# Substitutions in a nanobody against a YbgC/FadM thioesterase

The target is a YbgC/FadM family acyl-CoA thioesterase from Cellvibrionales.

Target sequence: MNDFDMKARVYIEDTDAGGIVYYANYLRFMERARTEFFRRLGYLKPALFNGFQFVVRDVSVRYLKPAFLDDELSISVALIGVSRFAFEMSQEIHRFDERLVIGFVKSVCVEEKNKRLTKMPNKLFELLQSHTIQ

Starting nanobody, numbered sequentially along the chain: QGQLVESGGGLVQPGGSLRLSCADAGSNFGNSWIAWYRQAPGKERELVARIVMDKYIYYADFVKGRFTISRDNAKSTLYLQMNSLKPEDTAMYYCARLASVGGVLYLYWGQGTRVTVSA

Predicted structure:
Amino acid sequence: MNDFDMKARVYIEDTDAGGIVYYANYLRFMERARTEFFRRLGYLKPALFNGFQFVVRDVSVRYLKPAFLDDELSISVALIGVSRFAFEMSQEIHRFDERLVIGFVKSVCVEEKNKRLTKMPNKLFELLQSHTIQ
Amino acid sequence: QGQLVESGGGLVQPGGSLRLSCADAGSNFGNSWIAWYRQAPGKERELVARIVMDKYIYYADFVKGRFTISRDNAKSTLYLQMNSLKPEDTAMYYCARLASVGGVLYLYWGQGTRVTVSA
Repeated sequence: MNDFDMKARVYIEDTDAGGIVYYANYLRFMERARTEFFRRLGYLKPALFNGFQFVVRDVSVRYLKPAFLDDELSISVALIGVSRFAFEMSQEIHRFDERLVIGFVKSVCVEEKNKRLTKMPNKLFELLQSHTIQ
Repeated sequence: QGQLVESGGGLVQPGGSLRLSCADAGSNFGNSWIAWYRQAPGKERELVARIVMDKYIYYADFVKGRFTISRDNAKSTLYLQMNSLKPEDTAMYYCARLASVGGVLYLYWGQGTRVTVSA
């Protein structure tokens, strides 16, 4: 299922002196949305550290239009690919239907203690496959 | 959001080539994800190839190096170059992109273009 988003309000702490969201903070919005996506699937952060974790391998972001103080943002998560070792997501940030930011994230599954590439648990892999955009 | 309009389908012999086009009329800049799908008679629609941000490309296993996806952002047009065509490639070919409804992304489909590969 690919119908997930997270809502966030832009607060003054998110903005620079010009009243727009500081570009790096979009990455934080994106990360929170990915966290909530996994929470909806039943995977809380502590559960994801039970012997393995996901680490971000690639992030690409295109900034189309700025977000302003007090905007309400919708941060989407669309799972667009999954293997036993990795997942790929497309993420967008919108103000209503206006697209502000587009992004791509690839994360890899690693053993928690040695950070070596490892297979994600089979149950999680199958769950992510079932939620990959078709 | 604008319409997606596919073209370039037709009848071709096995081993032949076609180039499909998808015009993204009325689209804004910076499409993050756009793809080609196909649907053969009696089968489910399946992903052929997708490109994200002009950089992250995926091909389905059945493509086996025969097809190439590309995008010309100045013309807002997606392409699929299909070489070494086989009868099993016969299908309706659709382009698709992500569209936002209430902040959630959904697939938005074109009308399709028919490709027939036969002797």

All structures and binding changes here are computed, not measured.

Step 1. The binder's Arg50 forms a salt bridge with target Glu88, and its Gly102 backbone hydrogen-bonds to target Lys7. What do Arg50Lys and Gly102Asn do together?

Prediction: Predicted affinity falls sharply, with no reliable bound structure, so the starting design remains the baseline. Lysine may reach Glu88 poorly, or the CDR3 loop may need glycine's flexibility.

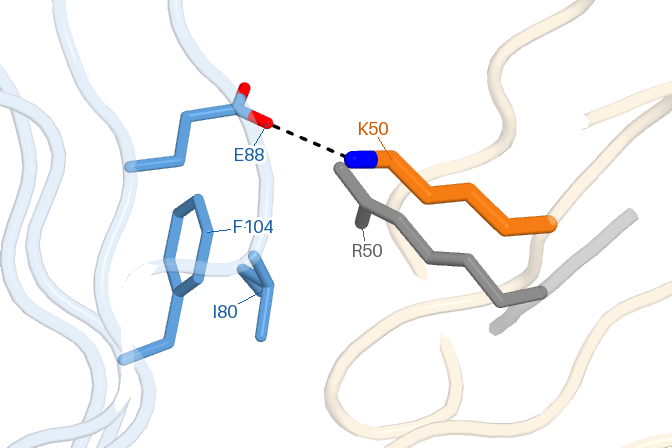
Arg50Lys near target Ile80, Glu88 and Phe104, with the old side chain gray, the new one orange and target residues blue. Only one of the repeated predictions is pictured each time, with dashes for its possible hydrogen bonds; some don't hold up in repeat predictions, and the text doesn't count them.

Step 2. Leu107 in CDR3 rests against target Ile133. How does Leu107Gly fare?

Prediction: The substitution is predicted to be damaging and is dropped. The binder's placement becomes uncertain, but removing the side chain probably costs a useful hydrophobic contact.

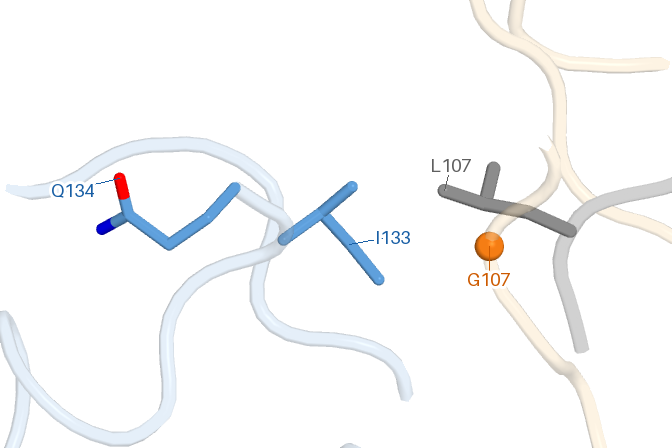
Leu107Gly beside target Ile133 and Gln134.

Step 3. In CDR3, Leu105 lies against target Ser76 and Glu92, while Tyr106 has no consistent partner. What follows from Leu105Pro with Tyr106Val?

Prediction: Predicted affinity falls steeply, and the baseline stands. No dependable complex emerges. Proline may distort the loop and sacrifice leucine's packing, although its effect cannot be separated from valine's.

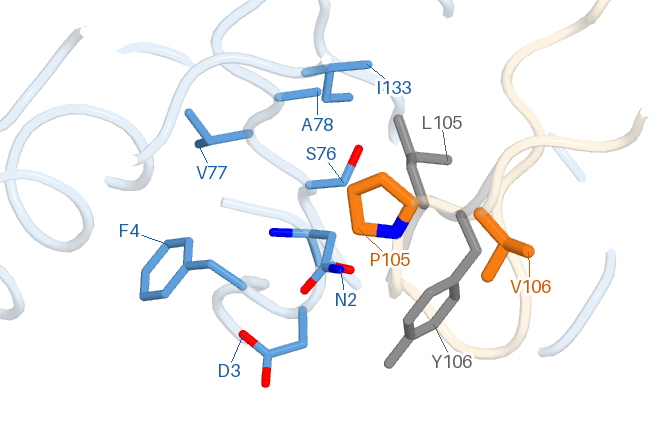
Leu105Pro and Tyr106Val near target Asp3, Ser76 and Ala78.

Step 4. What if Leu105His alone replaces that leucine against target Ser76 and Glu92?

Prediction: This is predicted to be severely damaging and is discarded. Histidine's contacts cannot be assigned with confidence. Both losses involving position 105 are consistent with a need for leucine's nonpolar shape.

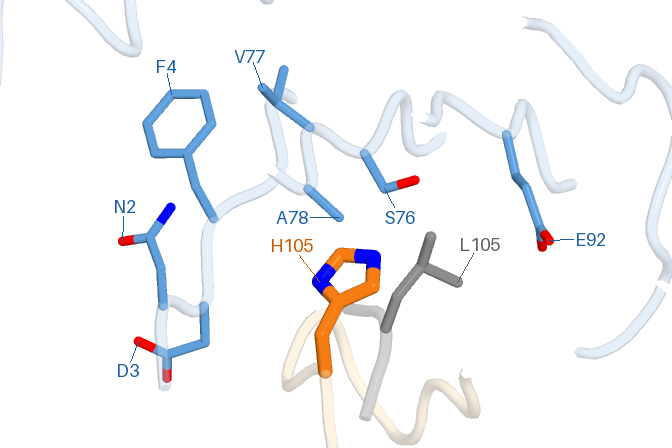
Leu105His near target Ser76, Ala78 and Glu92.

Step 5. Asn31 in CDR1 hydrogen-bonds to target Arg99. What does Asn31Asp do?

Prediction: Predicted affinity rises, and Asp31 joins the baseline. It forms a salt bridge with target Arg62. The binder's Ser32 gains a hydrogen bond to target Arg99, while its Val104 loses contact with target Asp5. Engaging Arg62 while a neighbor takes over Arg99 plausibly explains the gain.

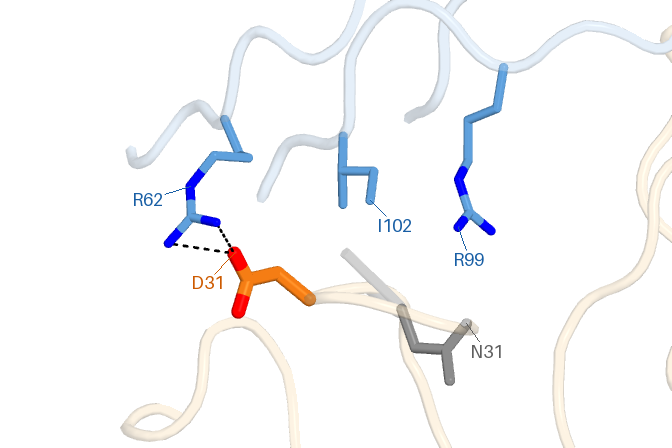
Asn31Asp with target Arg62, Arg99 and Ile102.

Step 6. In this baseline, the binder's Leu107 only grazes target Met1. Does Leu107Ile make a difference?

Prediction: Predicted affinity holds about steady, and leucine stays. Isoleucine sits against target Met1 and Ile133. Given the loss with glycine, this position seems to need hydrophobic bulk more than a particular branching pattern.

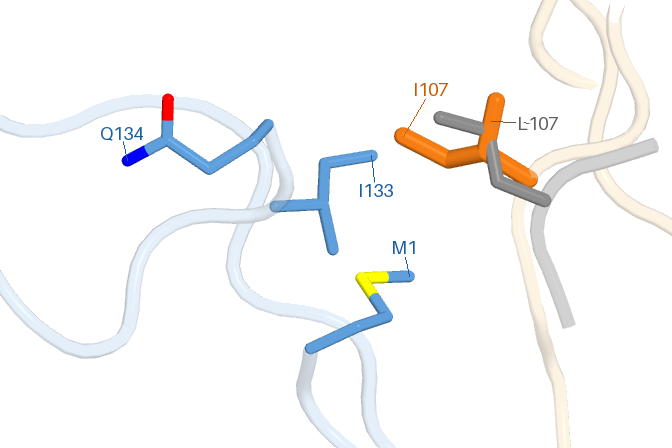
Leu107Ile with target Met1, Ile133 and Gln134.

Step 7. Ser32 in CDR1 hydrogen-bonds to target Glu92 and Arg99. What is the effect of Ser32Tyr?

Prediction: It is predicted to be tolerated, leaving the baseline unchanged. Tyrosine keeps the Glu92 bond and leans on target Glu92 and Ile102. The salt bridge to target Arg62 passes from binder Asp31 to Asp54, and hydrogen bonds to target Arg99 disappear. These and other shifts may roughly cancel.

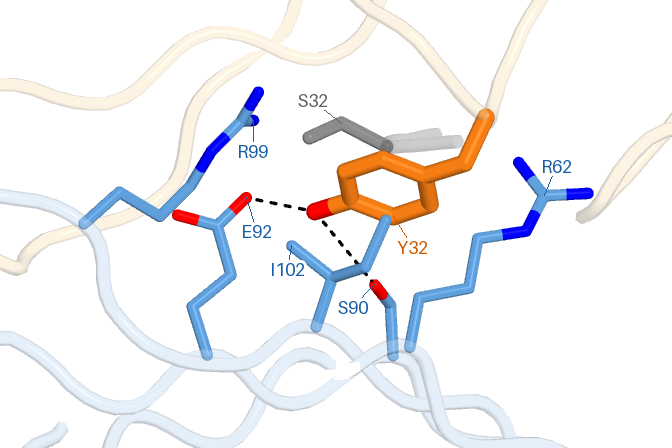
Ser32Tyr among target Arg62, Glu92, Arg99 and Ile102.

Step 8. Tyr56 in CDR2 lies against target Ser60 and Phe104 and hydrogen-bonds to that serine. How does the design respond to Tyr56Met?

Prediction: A large fall in predicted affinity keeps tyrosine in place. The bound arrangement is uncertain. Methionine has neither an aromatic ring for Phe104 nor a hydroxyl for Ser60, and either absence could matter.

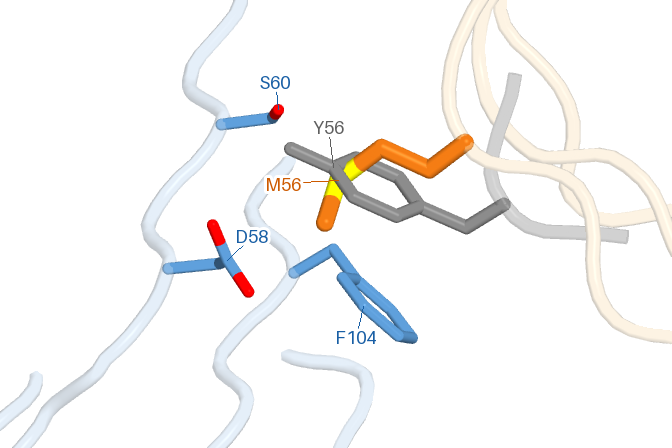
Tyr56Met with target Asp58, Ser60 and Phe104.

Step 9. Phe29 in CDR1 makes only slight contact with target Arg99. What comes of Phe29Tyr?

Prediction: Predicted affinity is essentially unchanged, so phenylalanine remains. Tyrosine settles against Arg99, and binder Asp54 gains a salt bridge to target Arg62. However, binder Asn28 and Ser32 lose their hydrogen bonds to Arg99, part of a wider exchange that appears to bring no net benefit.

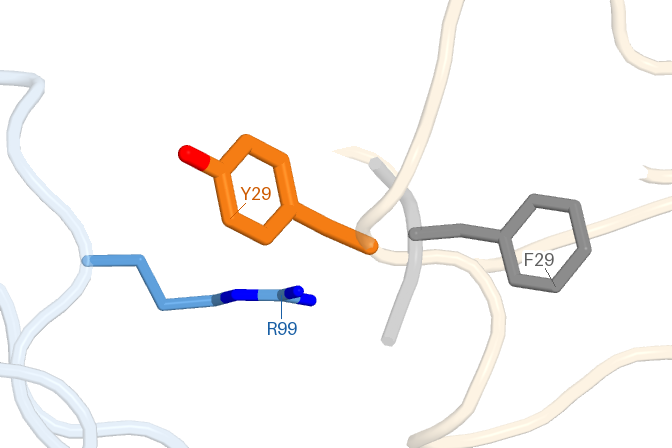
Phe29Tyr beside target Arg99.

Step 10. The binder's Ser32 hydrogen-bonds to target Glu92 and Arg99, and Ser100 in CDR3 touches target His94. What happens with Ser32Gly and Ser100Ala?

Prediction: The pair is predicted to be advantageous, and both enter the baseline. Gly32 only skims the target, while Ala100 keeps the His94 contact. Binder Val104 and Tyr106 now meet target Asp5 and Asp3, respectively, though binder Gly103 loses its backbone bond to target Ser74. Better seating of CDR3 may outweigh the lost hydrogen bonds, but neither substitution can be credited alone.

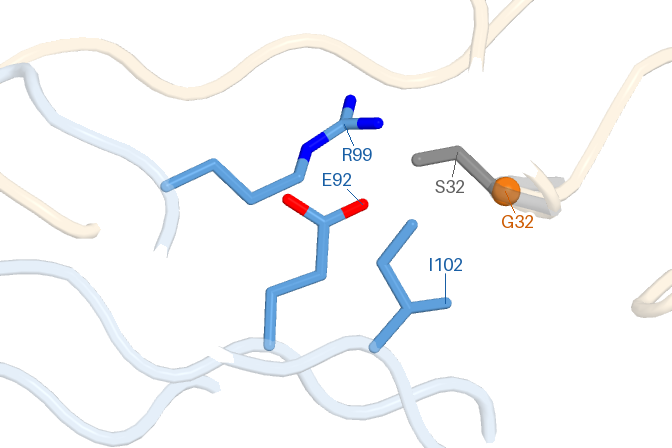
Ser32Gly with target Glu92, Arg99 and Ile102.

Step 11. Asn28 in CDR1 brushes target Arg99, and Gly103 in CDR3 lightly contacts target Asp5, Ser74 and Ser76. How do Asn28Arg and Gly103Pro fare?

Prediction: Together they are predicted to be highly damaging, and neither is kept. No trustworthy placement is found. Arginine might repel Arg99, or proline might forbid a backbone shape that glycine allows.

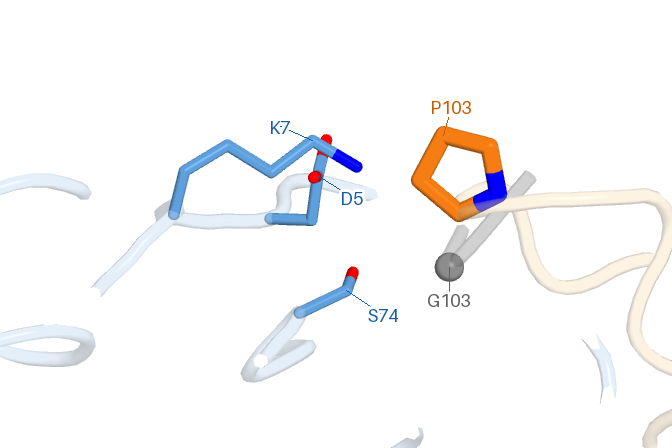
Gly103Pro near target Asp5, Lys7 and Ser74.

Step 12. Trp33 in CDR1 presses against target Ile80. What does Trp33Phe bring?

Prediction: Predicted affinity rises, making this the new baseline. Phenylalanine retains the Ile80 contact, while binder Tyr106 leaves target Asp3. The smaller ring may fit more easily, but the contacts do not explain the gain.

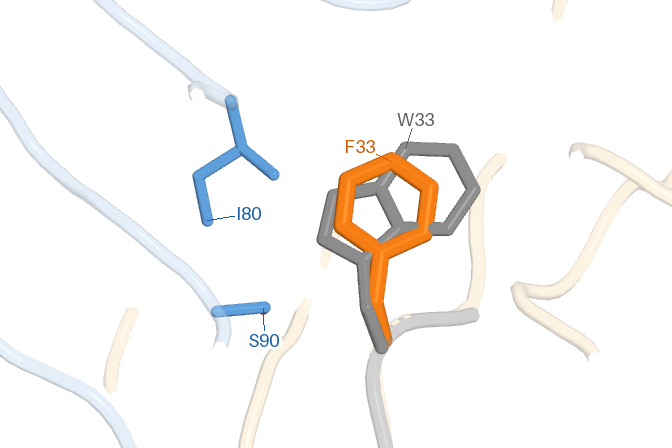
Trp33Phe with target Ile80 and Ser90.

Step 13. The binder's Asn28 now hydrogen-bonds through its backbone to target Arg99, and its Ala100 rests on target His94. What results from Asn28Thr with Ala100Arg?

Prediction: Predicted affinity falls, and the pair is set aside. Thr28 preserves the backbone bond. Arg100 still touches His94 and adds a salt bridge to target Asp5 and a hydrogen bond to target Ser74, but it approaches the target's positive Lys7. Binder Val104 and Leu105 also lose packing. Repulsion and a displaced loop may cost more than the new bonds return.

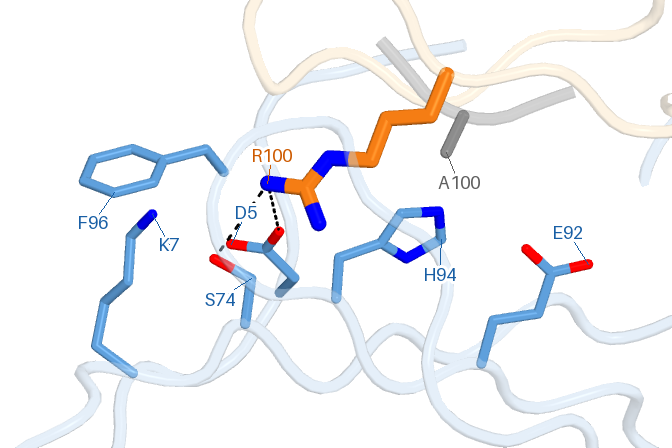
Ala100Arg among target Asp5, Lys7, Ser74 and His94.

Step 14. Val52 in CDR2 sits against target Phe104. What is expected of Val52Thr?

Prediction: Threonine is predicted to be damaging, so valine stays. The Phe104 contact persists, and binder Met53 gains one with target Ile102. Since threonine and valine are similar in shape, the likely cost is a polar hydroxyl in a hydrophobic patch.

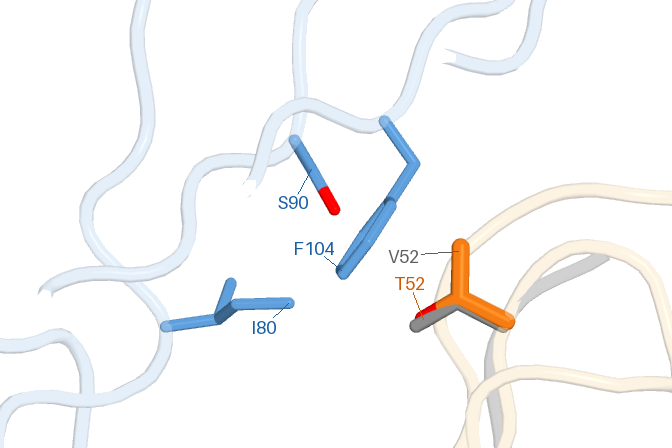
Val52Thr with target Ile80, Ser90 and Phe104.

Step 15. The binder's Phe33 and Val52 meet target Ile80 and Phe104, respectively. What do Phe33Ile and Val52His do?

Prediction: Predicted affinity falls far below the baseline, which is retained. Both contacts survive, and His52 also reaches target Ser90, but binder Arg97 comes close to target Arg99. That repulsion, histidine's bulk and polarity, or the loss of the ring at position 33 could each contribute.

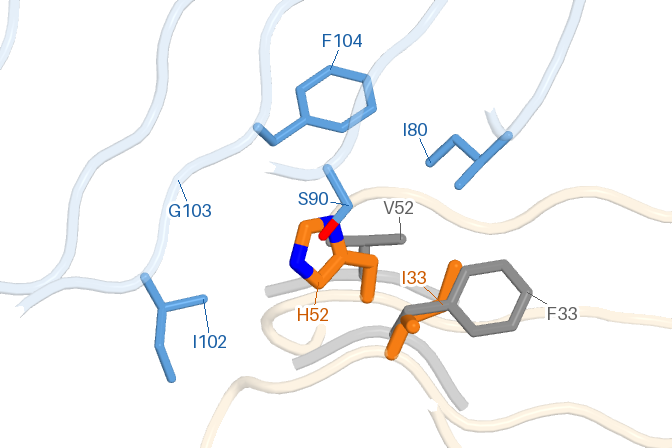
Phe33Ile and Val52His near target Ile80, Ser90 and Phe104.

Step 16. Tyr106 in CDR3 has no lasting contact with the target. How does Tyr106Arg compare?

Prediction: Arginine is predicted to be tolerated but is not carried forward. It forms a salt bridge with target Asp3, perhaps too exposed to water to add much.

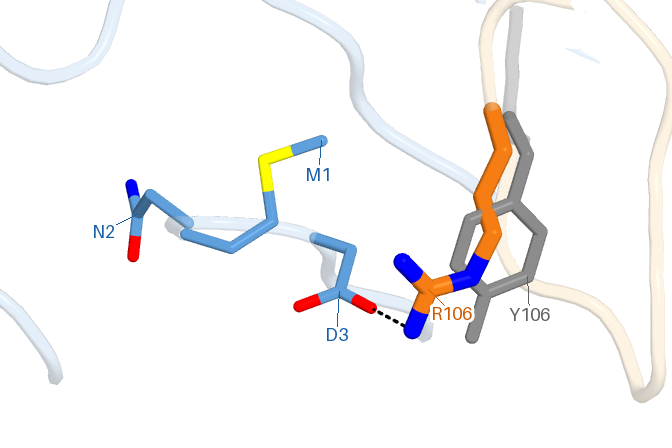
Tyr106Arg beside target Met1, Asn2 and Asp3.

Step 17. The binder's Asp31 makes a salt bridge with target Arg62. What follows from Asp31Trp?

Prediction: Predicted affinity stays about level, and aspartate remains. Tryptophan lies against Arg62, and binder Met53 picks up target Ile102. Aromatic rings can pair well with arginine, so engaging Arg62 may matter more than carrying a negative charge.

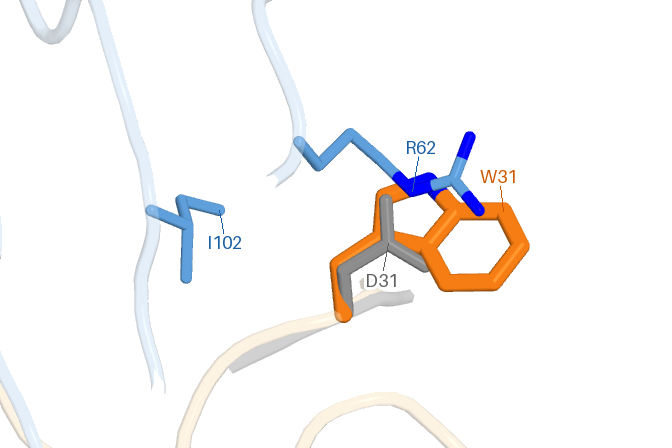
Asp31Trp with target Arg62 and Ile102.

Step 18. In CDR3, Leu98 contacts target Ile133, while Gly103 just reaches target Asp5, Ser74 and Ser76. What is the effect of Leu98Tyr with Gly103Ala?

Prediction: The combination is predicted to be strongly damaging and is dropped. Tyr98 meets target Ala78 as well as Ile133, and Ala103 makes only faint contacts. Binder Ala100 and Val104 lose target His94 and Asp5, and binder Arg97 nears the like-charged target Arg99. Added bulk at either position may push CDR3 out of place.

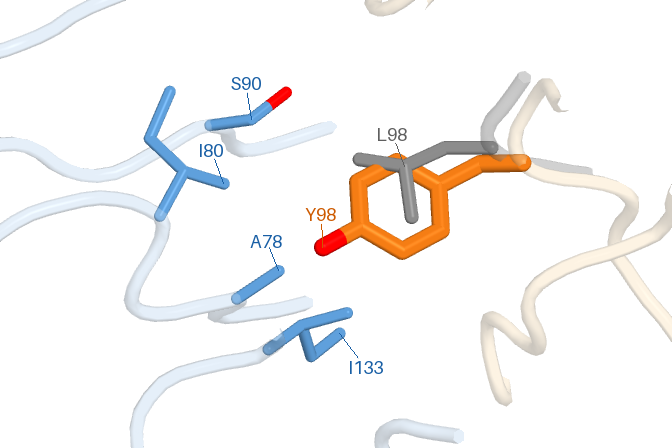
Leu98Tyr among target Ala78, Ile80, Ser90 and Ile133.

The best design carries Asn31Asp, Ser32Gly, Trp33Phe and Ser100Ala. Its predicted affinity is far above that of the start, and its interface is modelled with confidence.

Final sequence: QGQLVESGGGLVQPGGSLRLSCADAGSNFGDGFIAWYRQAPGKERELVARIVMDKYIYYADFVKGRFTISRDNAKSTLYLQMNSLKPEDTAMYYCARLAAVGGVLYLYWGQGTRVTVSA

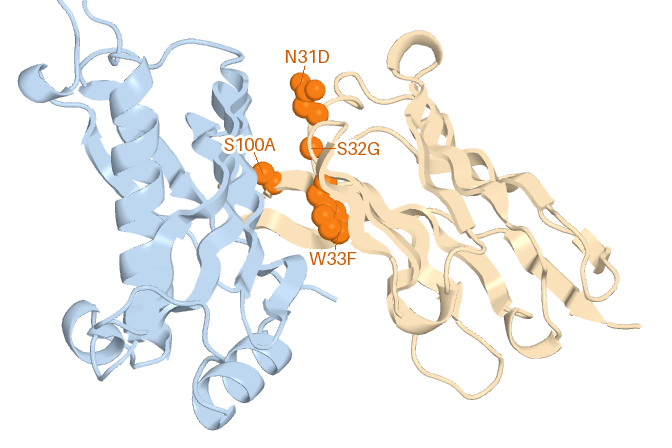
The final complex, with the target pale blue, the binder pale orange and side chains that differ from the start as orange spheres.

Against this target, the predictions favor close packing across the strands, supported by a few polar bonds. In CDR2, that means aromatic Tyr56 at target Ser60 and Phe104, nonpolar Val52 at Phe104, and probably Arg50 paired with target Glu88. In CDR1, they favor phenylalanine at position 33 against target Ile80, and aspartate or tryptophan at 31 to engage target Arg62. In CDR3, they favor Leu105 against target Ser76, Ala78 and Glu92, and leucine or isoleucine at 107 near target Ile133. Support for binder Gly32, Leu98, Ala100, Gly102 and Gly103 comes only from paired substitutions.

The predictions disfavor polar replacements at binder positions 52 and 105, the loss of Tyr56 or of the side chain at 107, and, more tentatively, proline or extra bulk in the packed part of CDR3 and positive charge close to target Lys7 or Arg99. An added salt bridge does not by itself ensure higher predicted affinity.